Q: The target is the antirestriction protein ArdR, from Gammaproteobacteria: MKAIVTIAQLIEALRSTAAKWRAGNQEHREGVVLVWDGEVYGWKNELRDPDSERPSAYALDKAGLIFRAEGGDDYNGAKAWVAVDPDTQ

The starting binder is an antibody Fv: VH: EVQLVQSGAEVKKPGSSVKVSCKASGGTFSDGDISWVRQAPGQGLEWMGVINPAAGITNYAQKFQGRVTITADESTSTAYMELSSLRSEDTAVYYCARSNPHHRYGGFLYWGQGTLVTVSS VL: NFMLTQPHSVSESPGKTVTISCTRSSGSIGSSYVQWYQQRPGSAPTTVIYEEGMRPSGVPDRFSGSIDSSSNSASLTISGLKTEDEADYYCQSYDKSVDSYVFGGGTKLTVL

In silico complex, binder last:
């Protein structure tokens, strides 16, 4: 269990996790890294097809921009990728 | 470490049935789907069907609908595939495979060692 | 319903790079994840790529997966080929319209 109390702490943890994964997978410098419960579980060549992911999964692009899969349910997948605003509390 | 161990080889007569087991160890049995895949001698991989062990929901390839039954027993962490009305064309190695638990359409991460089923008179 | 088409065989010399293609007949290759399985003679398949570009623990980083929307295909690339890479390789995806997994026909890789 990870002790994340603010949006800023969440963003830092996600970026660190994704960067660590990319360091060991340098053929995947582009695209998005997919994270669930603090662990990398997938990679896609671009941000697409939210219905392939569970709601509350995160995607991180090469620049560290963060998107959350929102809407839908675990069976049908998410409805949209929504940007995570680093200035949100 | 997740491991899938299958029951031993079987020799069957045409018209009979076979039931192959696949015991999972490591991880949580209900976290991922279990599929059955067969491979006839010299041929490619052929998906037969899947079970979601938590919900007991199954789905079968059209070719096997009506002849295949896939079940799971959570108390023993074991999945089963039963194929009925066997013919010589059903001679194959039968594999179980466990999907990535992160989503319904997950790829197969772990494979059983295979069970040879030979159908001959 | 879609099919996945692979070349029947490919060959390349040790130390070189090989790419095995997997072309989807209808619908977008990107609409479902593509997996790659290695099967050595007499052995069960093992997973070398899952979820488009992920490698399971123990799979060397010279194995990589990718997709190309323009050709509607996925590729398995193996760099620094070793004789131990000689095997059959299968791609696999999921057909959401009929809730079924689909395998490619398999490619025999020979390392000369």
């Amino acid at each position: 269990m990870k002790a994340i109390v603010t949006i800023a702490q969440l963003i830092e943890a996600l970026r660190s996790t994704a960067a660590k994964w990319r360091a060991g997978n340098q053929e995947h410098r582009e695209g998005v890294v997919l994270v669930w419960d603090g662990e990398v579980y997938g990679w896609k060549n671009e941000l697409r097809d939210p219905d392939s992911e569970r709601p509350s999964a995160y995607a991180l692009d090469k620049a560290g921009l963060i998107f959350r899969a929102e809407g839908g349910d675990d069976y049908n997948g998410a409805k949209a990728w929504v940007a995570v605003d680093p200035d949100t509390q | 470490e997740v491991q899938l161990v299958q029951s031993g080889a079987e020799v069957k007569k045409p018209g009979s049935s076979v039931k192959v087991s696949c015991k999972a160890s490591g991880g949580t049995f209900s976290d991922g789907d279990i599929s059955w895949v067969r491979q006839a001698p010299g041929q490619g991989l052929e998906w037969m069907g899947v079970i979601n062990p938590a919900a007991g929901i199954t789905n079968y390839a059209q070719k096997f609908q009506g002849r295949v039954t896939i079940t799971a027993d959570e108390s023993t962490s074991t999945a089963y595939m039963e194929l009925s009305s066997l013919r010589s064309e059903d001679t194959a190695v039968y594999y179980c495979a466990r999907s990535n638990p992160h989503h319904r359409y997950g790829g197969f991460l772990y494979w059983g060692q295979g069970t040879l089923v030979t159908v001959s008179s | 319903n879609f099919m996945l088409t692979q070349p029947h065989s490919v060959s390349e010399s040790p130390g070189k790079t090989v790419t095995i293609s997997c072309t989807r007949s209808s619908g977008s290759i990107g609409s479902s994840y593509v997996q790659w399985y290695q099967q050595r003679p007499g052995s069960a398949p093992t997973t070398v790529i899952y979820e488009e570009g992920m490698r399971p623990s123990g799979v060397p980083d010279r194995f990589s997966g990718s997709i190309d929307s323009s050709s509607n295909s996925a590729s398995l690339t193996i760099s620094g080929l070793k004789t131990e890479d000689e095997a059959d390789y299968y791609c696999q995806s999921y057909d959401k319209s009929v809730d079924s997994y689909v395998f490619g026909g398999g490619t025999k890789l020979t390392v000369l």

Where does it sit?

A: Across strands carrying Tyr41 and Lys44, and loops carrying Arg48, Glu53 and Tyr75. Target residues have no prefix, H: and L: mark the binder's heavy and light chains, and numbering is sequential along each chain. Every structure and effect on binding here is computed, not measured.

Q: Taking the best design so far as the baseline, what's the effect of L:Tyr33→Trp?

A: Negative, by prediction. This CDR-L1 tyrosine rests against Lys44 and Glu53 and hydrogen-bonds to the latter. Tryptophan is bulkier and lacks the hydroxyl, either of which could matter, but its placement is uncertain.

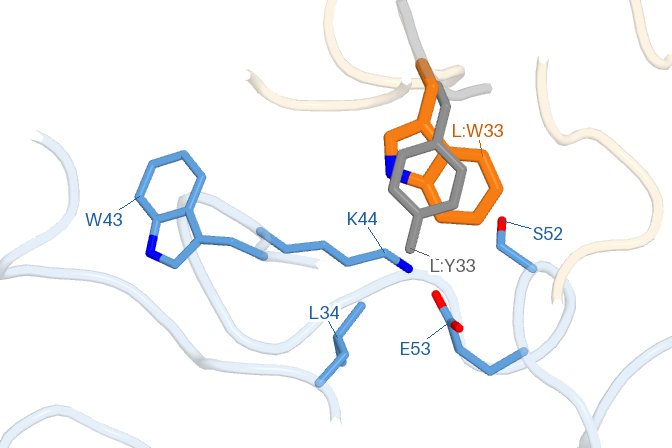
L:Tyr33→Trp near Lys44 and Glu53, with the old side chain gray, the new one orange and target residues blue. Each close-up shows one of several predicted models, with close polar atoms joined by dashes; the text goes by what most predictions agree on, which may be fewer bonds.

Q: Does H:His103→Thr make a better or a worse binder?

A: Neither; predicted binding stays comparable, and the baseline stands. In CDR-H3, histidine grazes Ser52, whereas threonine leans on Tyr41, and H:Arg104 gains a hydrogen bond to Tyr75's backbone. The added contacts bring no clear advantage.

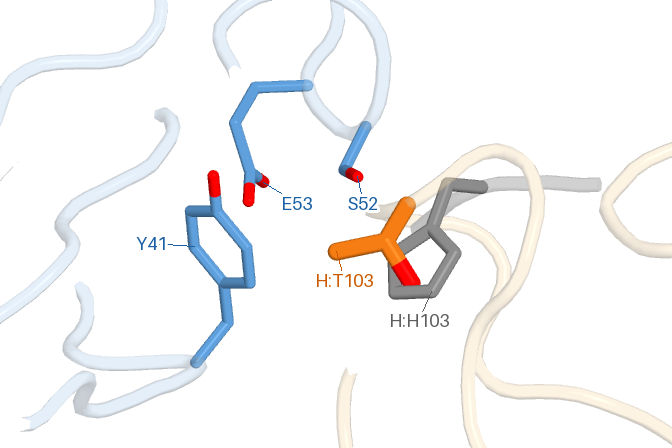
H:His103→Thr beside Tyr41 and Ser52.

Q: Should I expect L:Tyr33→Phe to boost binding?

A: No, expect a decline. Phenylalanine keeps the ring but cannot hydrogen-bond to Glu53. That suggests the hydroxyl matters, though the modelled structure is too unreliable to confirm it.

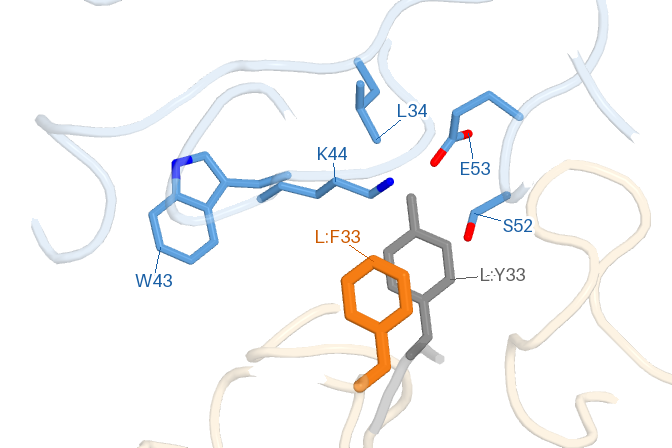
L:Tyr33→Phe near Lys44 and Glu53.

Q: Would you keep the H:Arg104→Val mutant or drop it?

A: Drop it; predicted binding suffers. This CDR-H3 arginine lies against Tyr75. A short, branched valine may not reach that ring, although its position is unresolved.

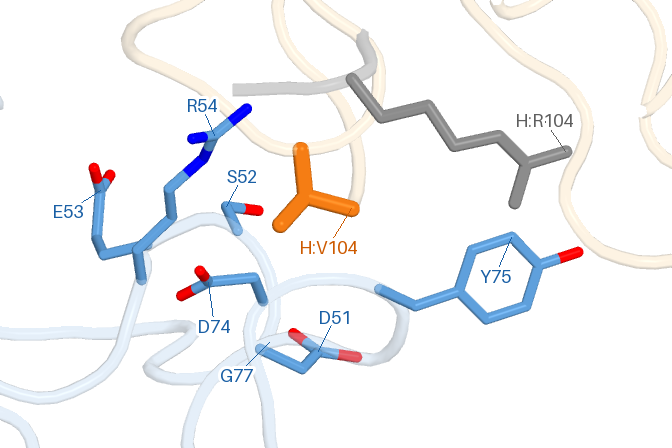
H:Arg104→Val with Asp74 and Tyr75.

Q: I need a binder at least as good as the baseline. Does L:Gly53→Thr clear that bar?

A: No, it is predicted to fall short. This CDR-L2 glycine hydrogen-bonds to His28 through its backbone. Threonine has no dependable placement; it might crowd the site or strain the loop.

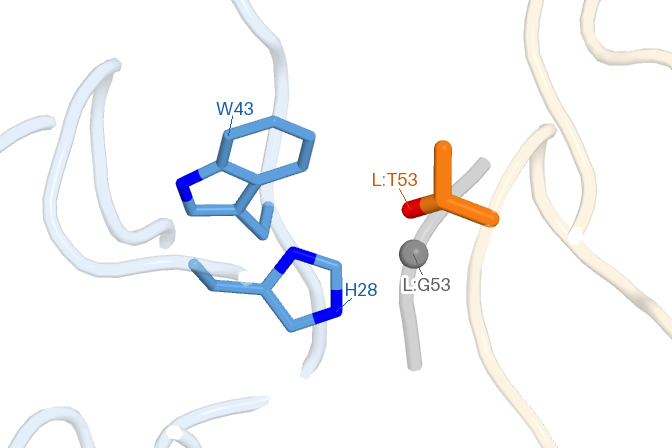
L:Gly53→Thr near His28 and Trp43.

Q: What's the effect of H:Arg104→Tyr/H:Tyr105→Arg?

A: Positive in the prediction, making this the baseline. H:Tyr104 maintains the packing against Tyr75, while H:Arg105 hydrogen-bonds to that residue's backbone, where the old tyrosine had no consistent contact. Elsewhere, H:His103 bonds to Ser52's backbone, and L:Glu51 gains contact with Tyr41 and a backbone-to-backbone hydrogen bond with Trp43. This mutant alone cannot divide the credit between the edits.

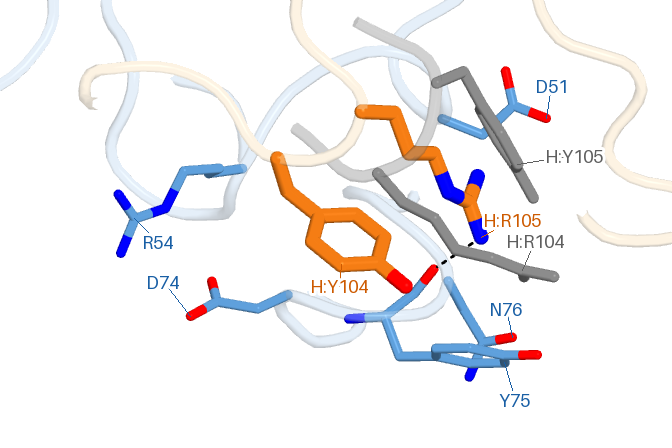
H:Arg104→Tyr/H:Tyr105→Arg around Asp74, Tyr75 and Asn76.

Q: Is the binder better or worse with L:Ser31→Asp?

A: Much worse, as modelled. The CDR-L1 backbone hydrogen bond to Ser52 disappears, and aspartate only brushes Asp49 and Ser52. L:Glu51 loses its new contacts, and L:Glu52 its packing against Lys44. Repulsion from Asp49 may be displacing the light chain.

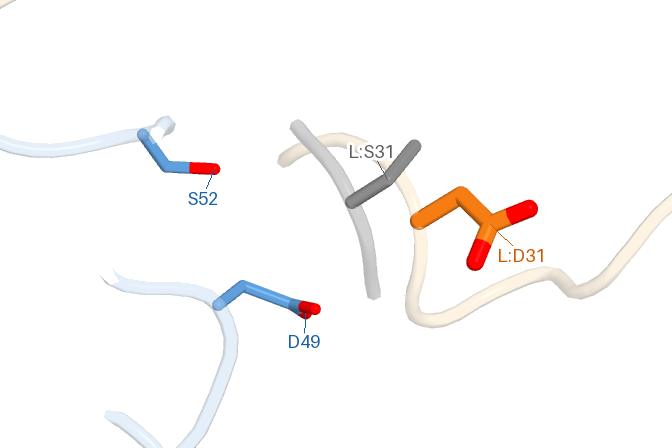
L:Ser31→Asp beside Asp49 and Ser52.

Q: Is L:Glu52→Tyr likely to strengthen binding?

A: No, expect a steep decline. This CDR-L2 glutamate lies along Trp43 and Lys44, hydrogen-bonds to Asn45's backbone and forms a salt bridge with Arg48. The mutant's geometry is uncertain, but losing that charge pair is a plausible cause.

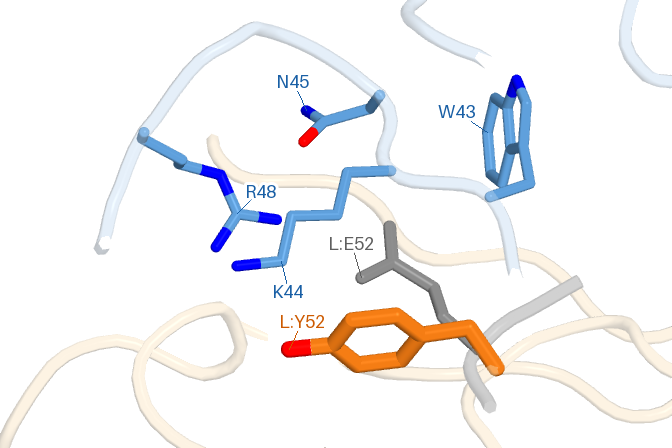
L:Glu52→Tyr among Trp43, Lys44, Asn45 and Arg48.

Q: Should H:Arg105→Met stay or go?

A: It should go; computed binding weakens. Methionine's side chain cannot donate the hydrogen bond to Tyr75's backbone and scarcely meets that residue. L:Glu51 also loses its hold on Tyr41 and Trp43. A long side chain alone seems insufficient.

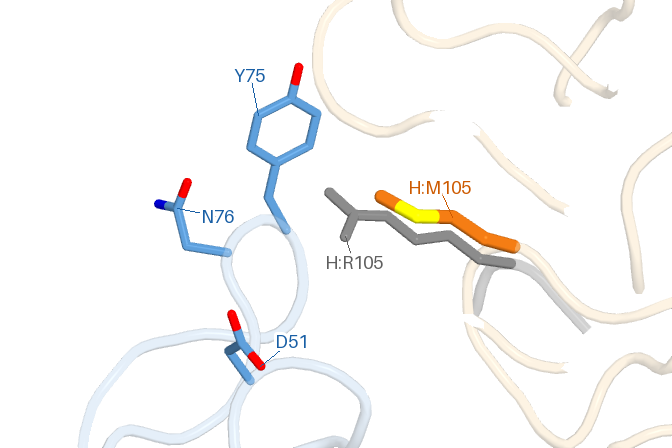
H:Arg105→Met near Tyr75 and Asn76.

Q: Does H:His102→Ser at least match the baseline?

A: Yes, it is predicted to surpass it, and becomes the baseline. This CDR-H3 histidine contacts Glu39 and Tyr41; serine retains only Tyr41. The contacts don't explain the gain, though a smaller residue may fit more easily.

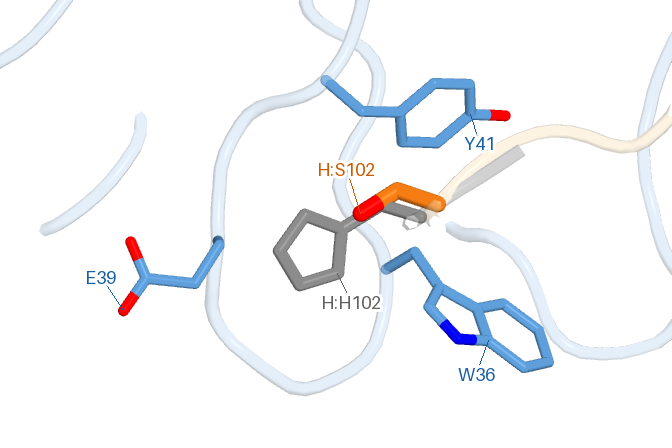
H:His102→Ser beside Glu39 and Tyr41.

Q: What effect does H:His103→Lys have?

A: A strongly negative one, by prediction. In this baseline, histidine sits against Tyr41 and hydrogen-bonds to Ser52's backbone. Lysine cannot be placed reliably; its length and charge may be hard to accommodate.

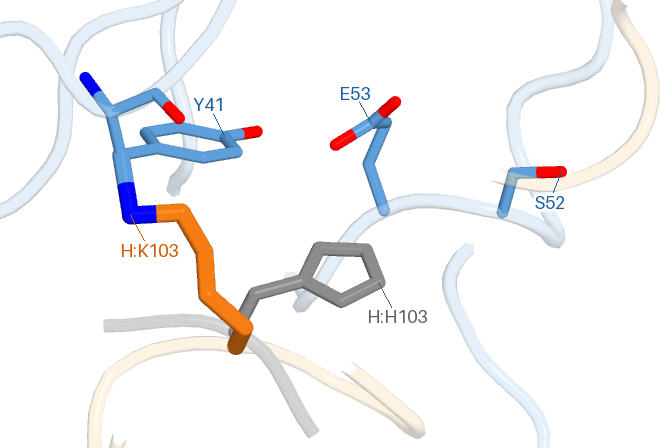
H:His103→Lys with Tyr41, Ser52 and Glu53.

Q: Does L:Gly30→Phe/L:Ser31→Val give a better or a worse binder?

A: A far worse one is predicted. The original residues make backbone hydrogen bonds to Arg48 and Ser52, respectively. Larger hydrophobic groups may suit this polar patch poorly, but their arrangement is unclear, and neither edit can be blamed alone.

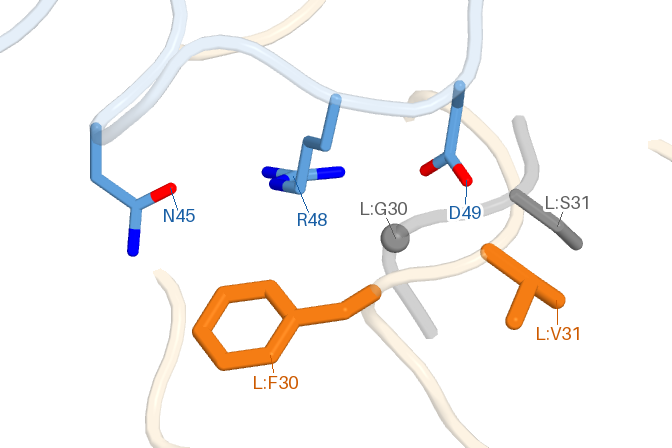
L:Gly30→Phe/L:Ser31→Val near Asn45, Arg48 and Asp49.

Q: Should I expect a boost from H:Tyr104→Arg?

A: No, expect weaker binding. Tyrosine now rests on Asp74, whereas arginine finds no lasting partner, and L:Glu51 loses its bond to Trp43. Because H:Arg105 stays, this reversal suggests the tyrosine makes its own contribution to the earlier pair.

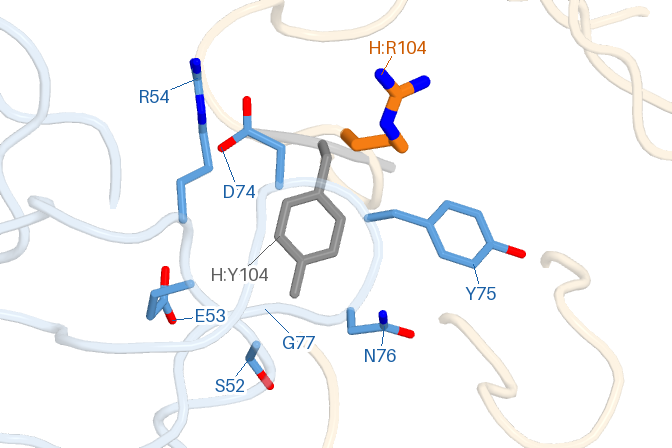
H:Tyr104→Arg around Arg54, Asp74 and Tyr75.

Q: Would you keep H:Gly32→Ser/L:Met54→Ile?

A: No, drop it; modelled binding suffers. Neither version of the CDR-H1 residue steadily contacts the target. In CDR-L2, methionine covers Trp21, Val40, Tyr41 and Gly42; isoleucine misses Val40, although L:Glu51 gains contact with Gly42. Branching may fit this hydrophobic patch less well, but the edits aren't separated.

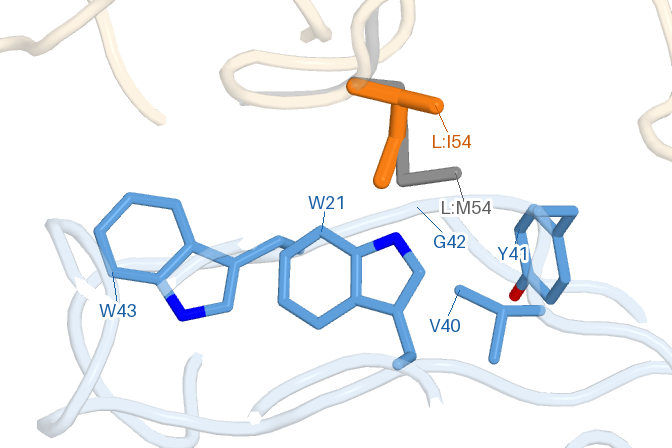
L:Met54→Ile among Trp21, Val40, Tyr41 and Gly42.

Q: Is H:His103→Gly at least as good as the baseline?

A: Yes, it is predicted to be better, and is carried forward. Histidine's contacts with Tyr41 and Ser52 give way to hydrogen bonds to Arg54 from the backbones of H:Gly103 and H:Ser102. H:Tyr104 gains a bond to Asp74's backbone, and L:Tyr33 reaches Tyr41. In exchange, H:Ser102 leaves Tyr41, L:Ser31 loses its bond to Ser52, and L:Ser64 parts from Glu27. Glycine's flexibility probably lets CDR-H3 settle into a better fit.

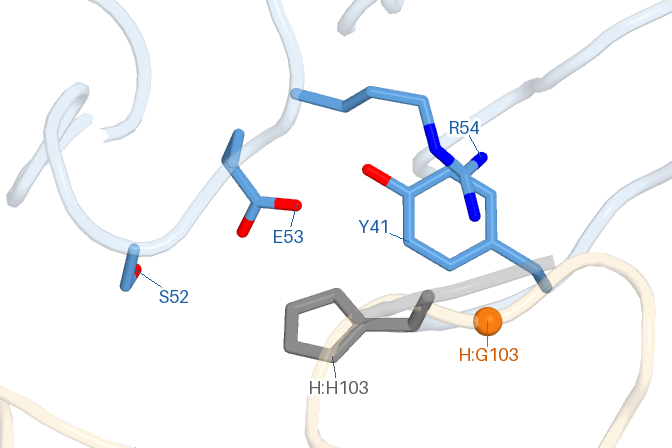
H:His103→Gly near Tyr41, Ser52 and Arg54.

Q: What's the effect of H:Gly103→Thr?

A: Negative, as computed. Threonine only skims Tyr41, Ser52 and Arg54. The backbone bonds to Arg54 vanish, and H:Tyr104 trades packing against Ser52 and Glu53 for Tyr75. H:Ser102 regains Tyr41 and L:Ser31 regains Ser52, apparently without compensating. Threonine matches histidine earlier, so both may hinder a shape that glycine allows.

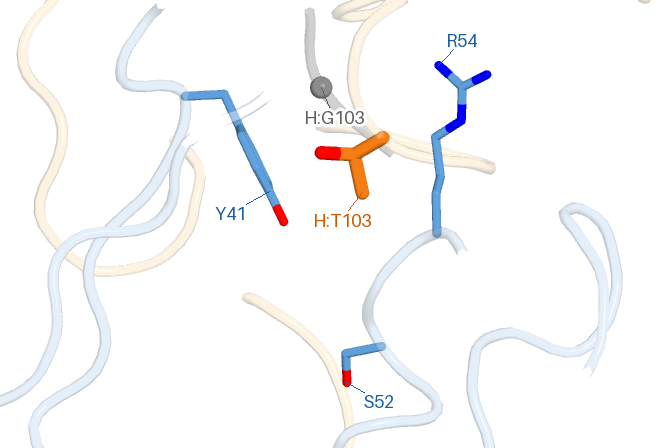
H:Gly103→Thr beside Tyr41, Ser52 and Arg54.

Q: On this baseline, does L:Tyr33→Phe make the binder better or worse?

A: Worse again, by prediction. The ring still meets Tyr41, Lys44 and Glu53, and adds Leu34, but the hydrogen bond to Glu53 is gone. H:Tyr104 also loses its packing against Asp74 and Gly77 and its bond to Gly77's backbone. Extra hydrophobic contact seems a poor substitute for the hydroxyl.

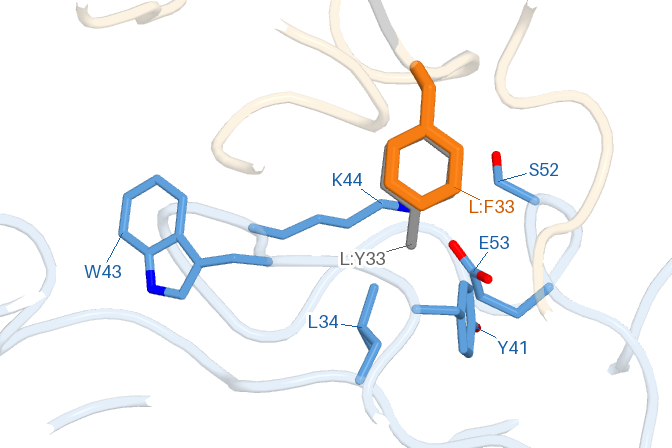
L:Tyr33→Phe among Leu34, Tyr41, Lys44 and Glu53.

Q: Which design is best overall?

A: The one carrying H:His102→Ser/H:His103→Gly/H:Arg104→Tyr/H:Tyr105→Arg, with the light chain unchanged. It has a confidently modelled interface and is predicted to bind far better than the start.

Its sequence is: VH: EVQLVQSGAEVKKPGSSVKVSCKASGGTFSDGDISWVRQAPGQGLEWMGVINPAAGITNYAQKFQGRVTITADESTSTAYMELSSLRSEDTAVYYCARSNPSGYRGGFLYWGQGTLVTVSS VL: NFMLTQPHSVSESPGKTVTISCTRSSGSIGSSYVQWYQQRPGSAPTTVIYEEGMRPSGVPDRFSGSIDSSSNSASLTISGLKTEDEADYYCQSYDKSVDSYVFGGGTKLTVL

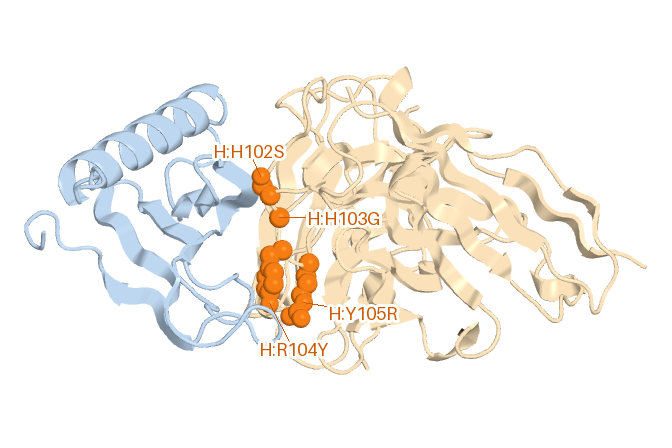
The final complex, with the target pale blue, the binder pale orange and side chains differing from the start as orange spheres.

Q: What does this target want from a binder?

A: In CDR-H3, the predictions favor small residues, H:Ser102 and H:Gly103, whose backbones meet Arg54. Next come an aromatic H:Tyr104, lying between the target's loops and bonding to the Asp74 and Gly77 backbones, and a hydrogen-bond donor, H:Arg105, for Tyr75's backbone.

In the light chain, they favor L:Tyr33 with its hydroxyl for Glu53, an acidic L:Glu52 for Arg48, and a compact L:Gly53 by His28. Paired edits give weaker support for a small L:Gly30 and a flexible, hydrophobic L:Met54 against Trp21 and Val40.

They argue against an acidic residue replacing L:Ser31 near Asp49, hydrophobic bulk in that stretch of CDR-L1, larger side chains replacing H:Gly103, especially lysine, and giving up the salt bridge to Arg48 for an aromatic ring.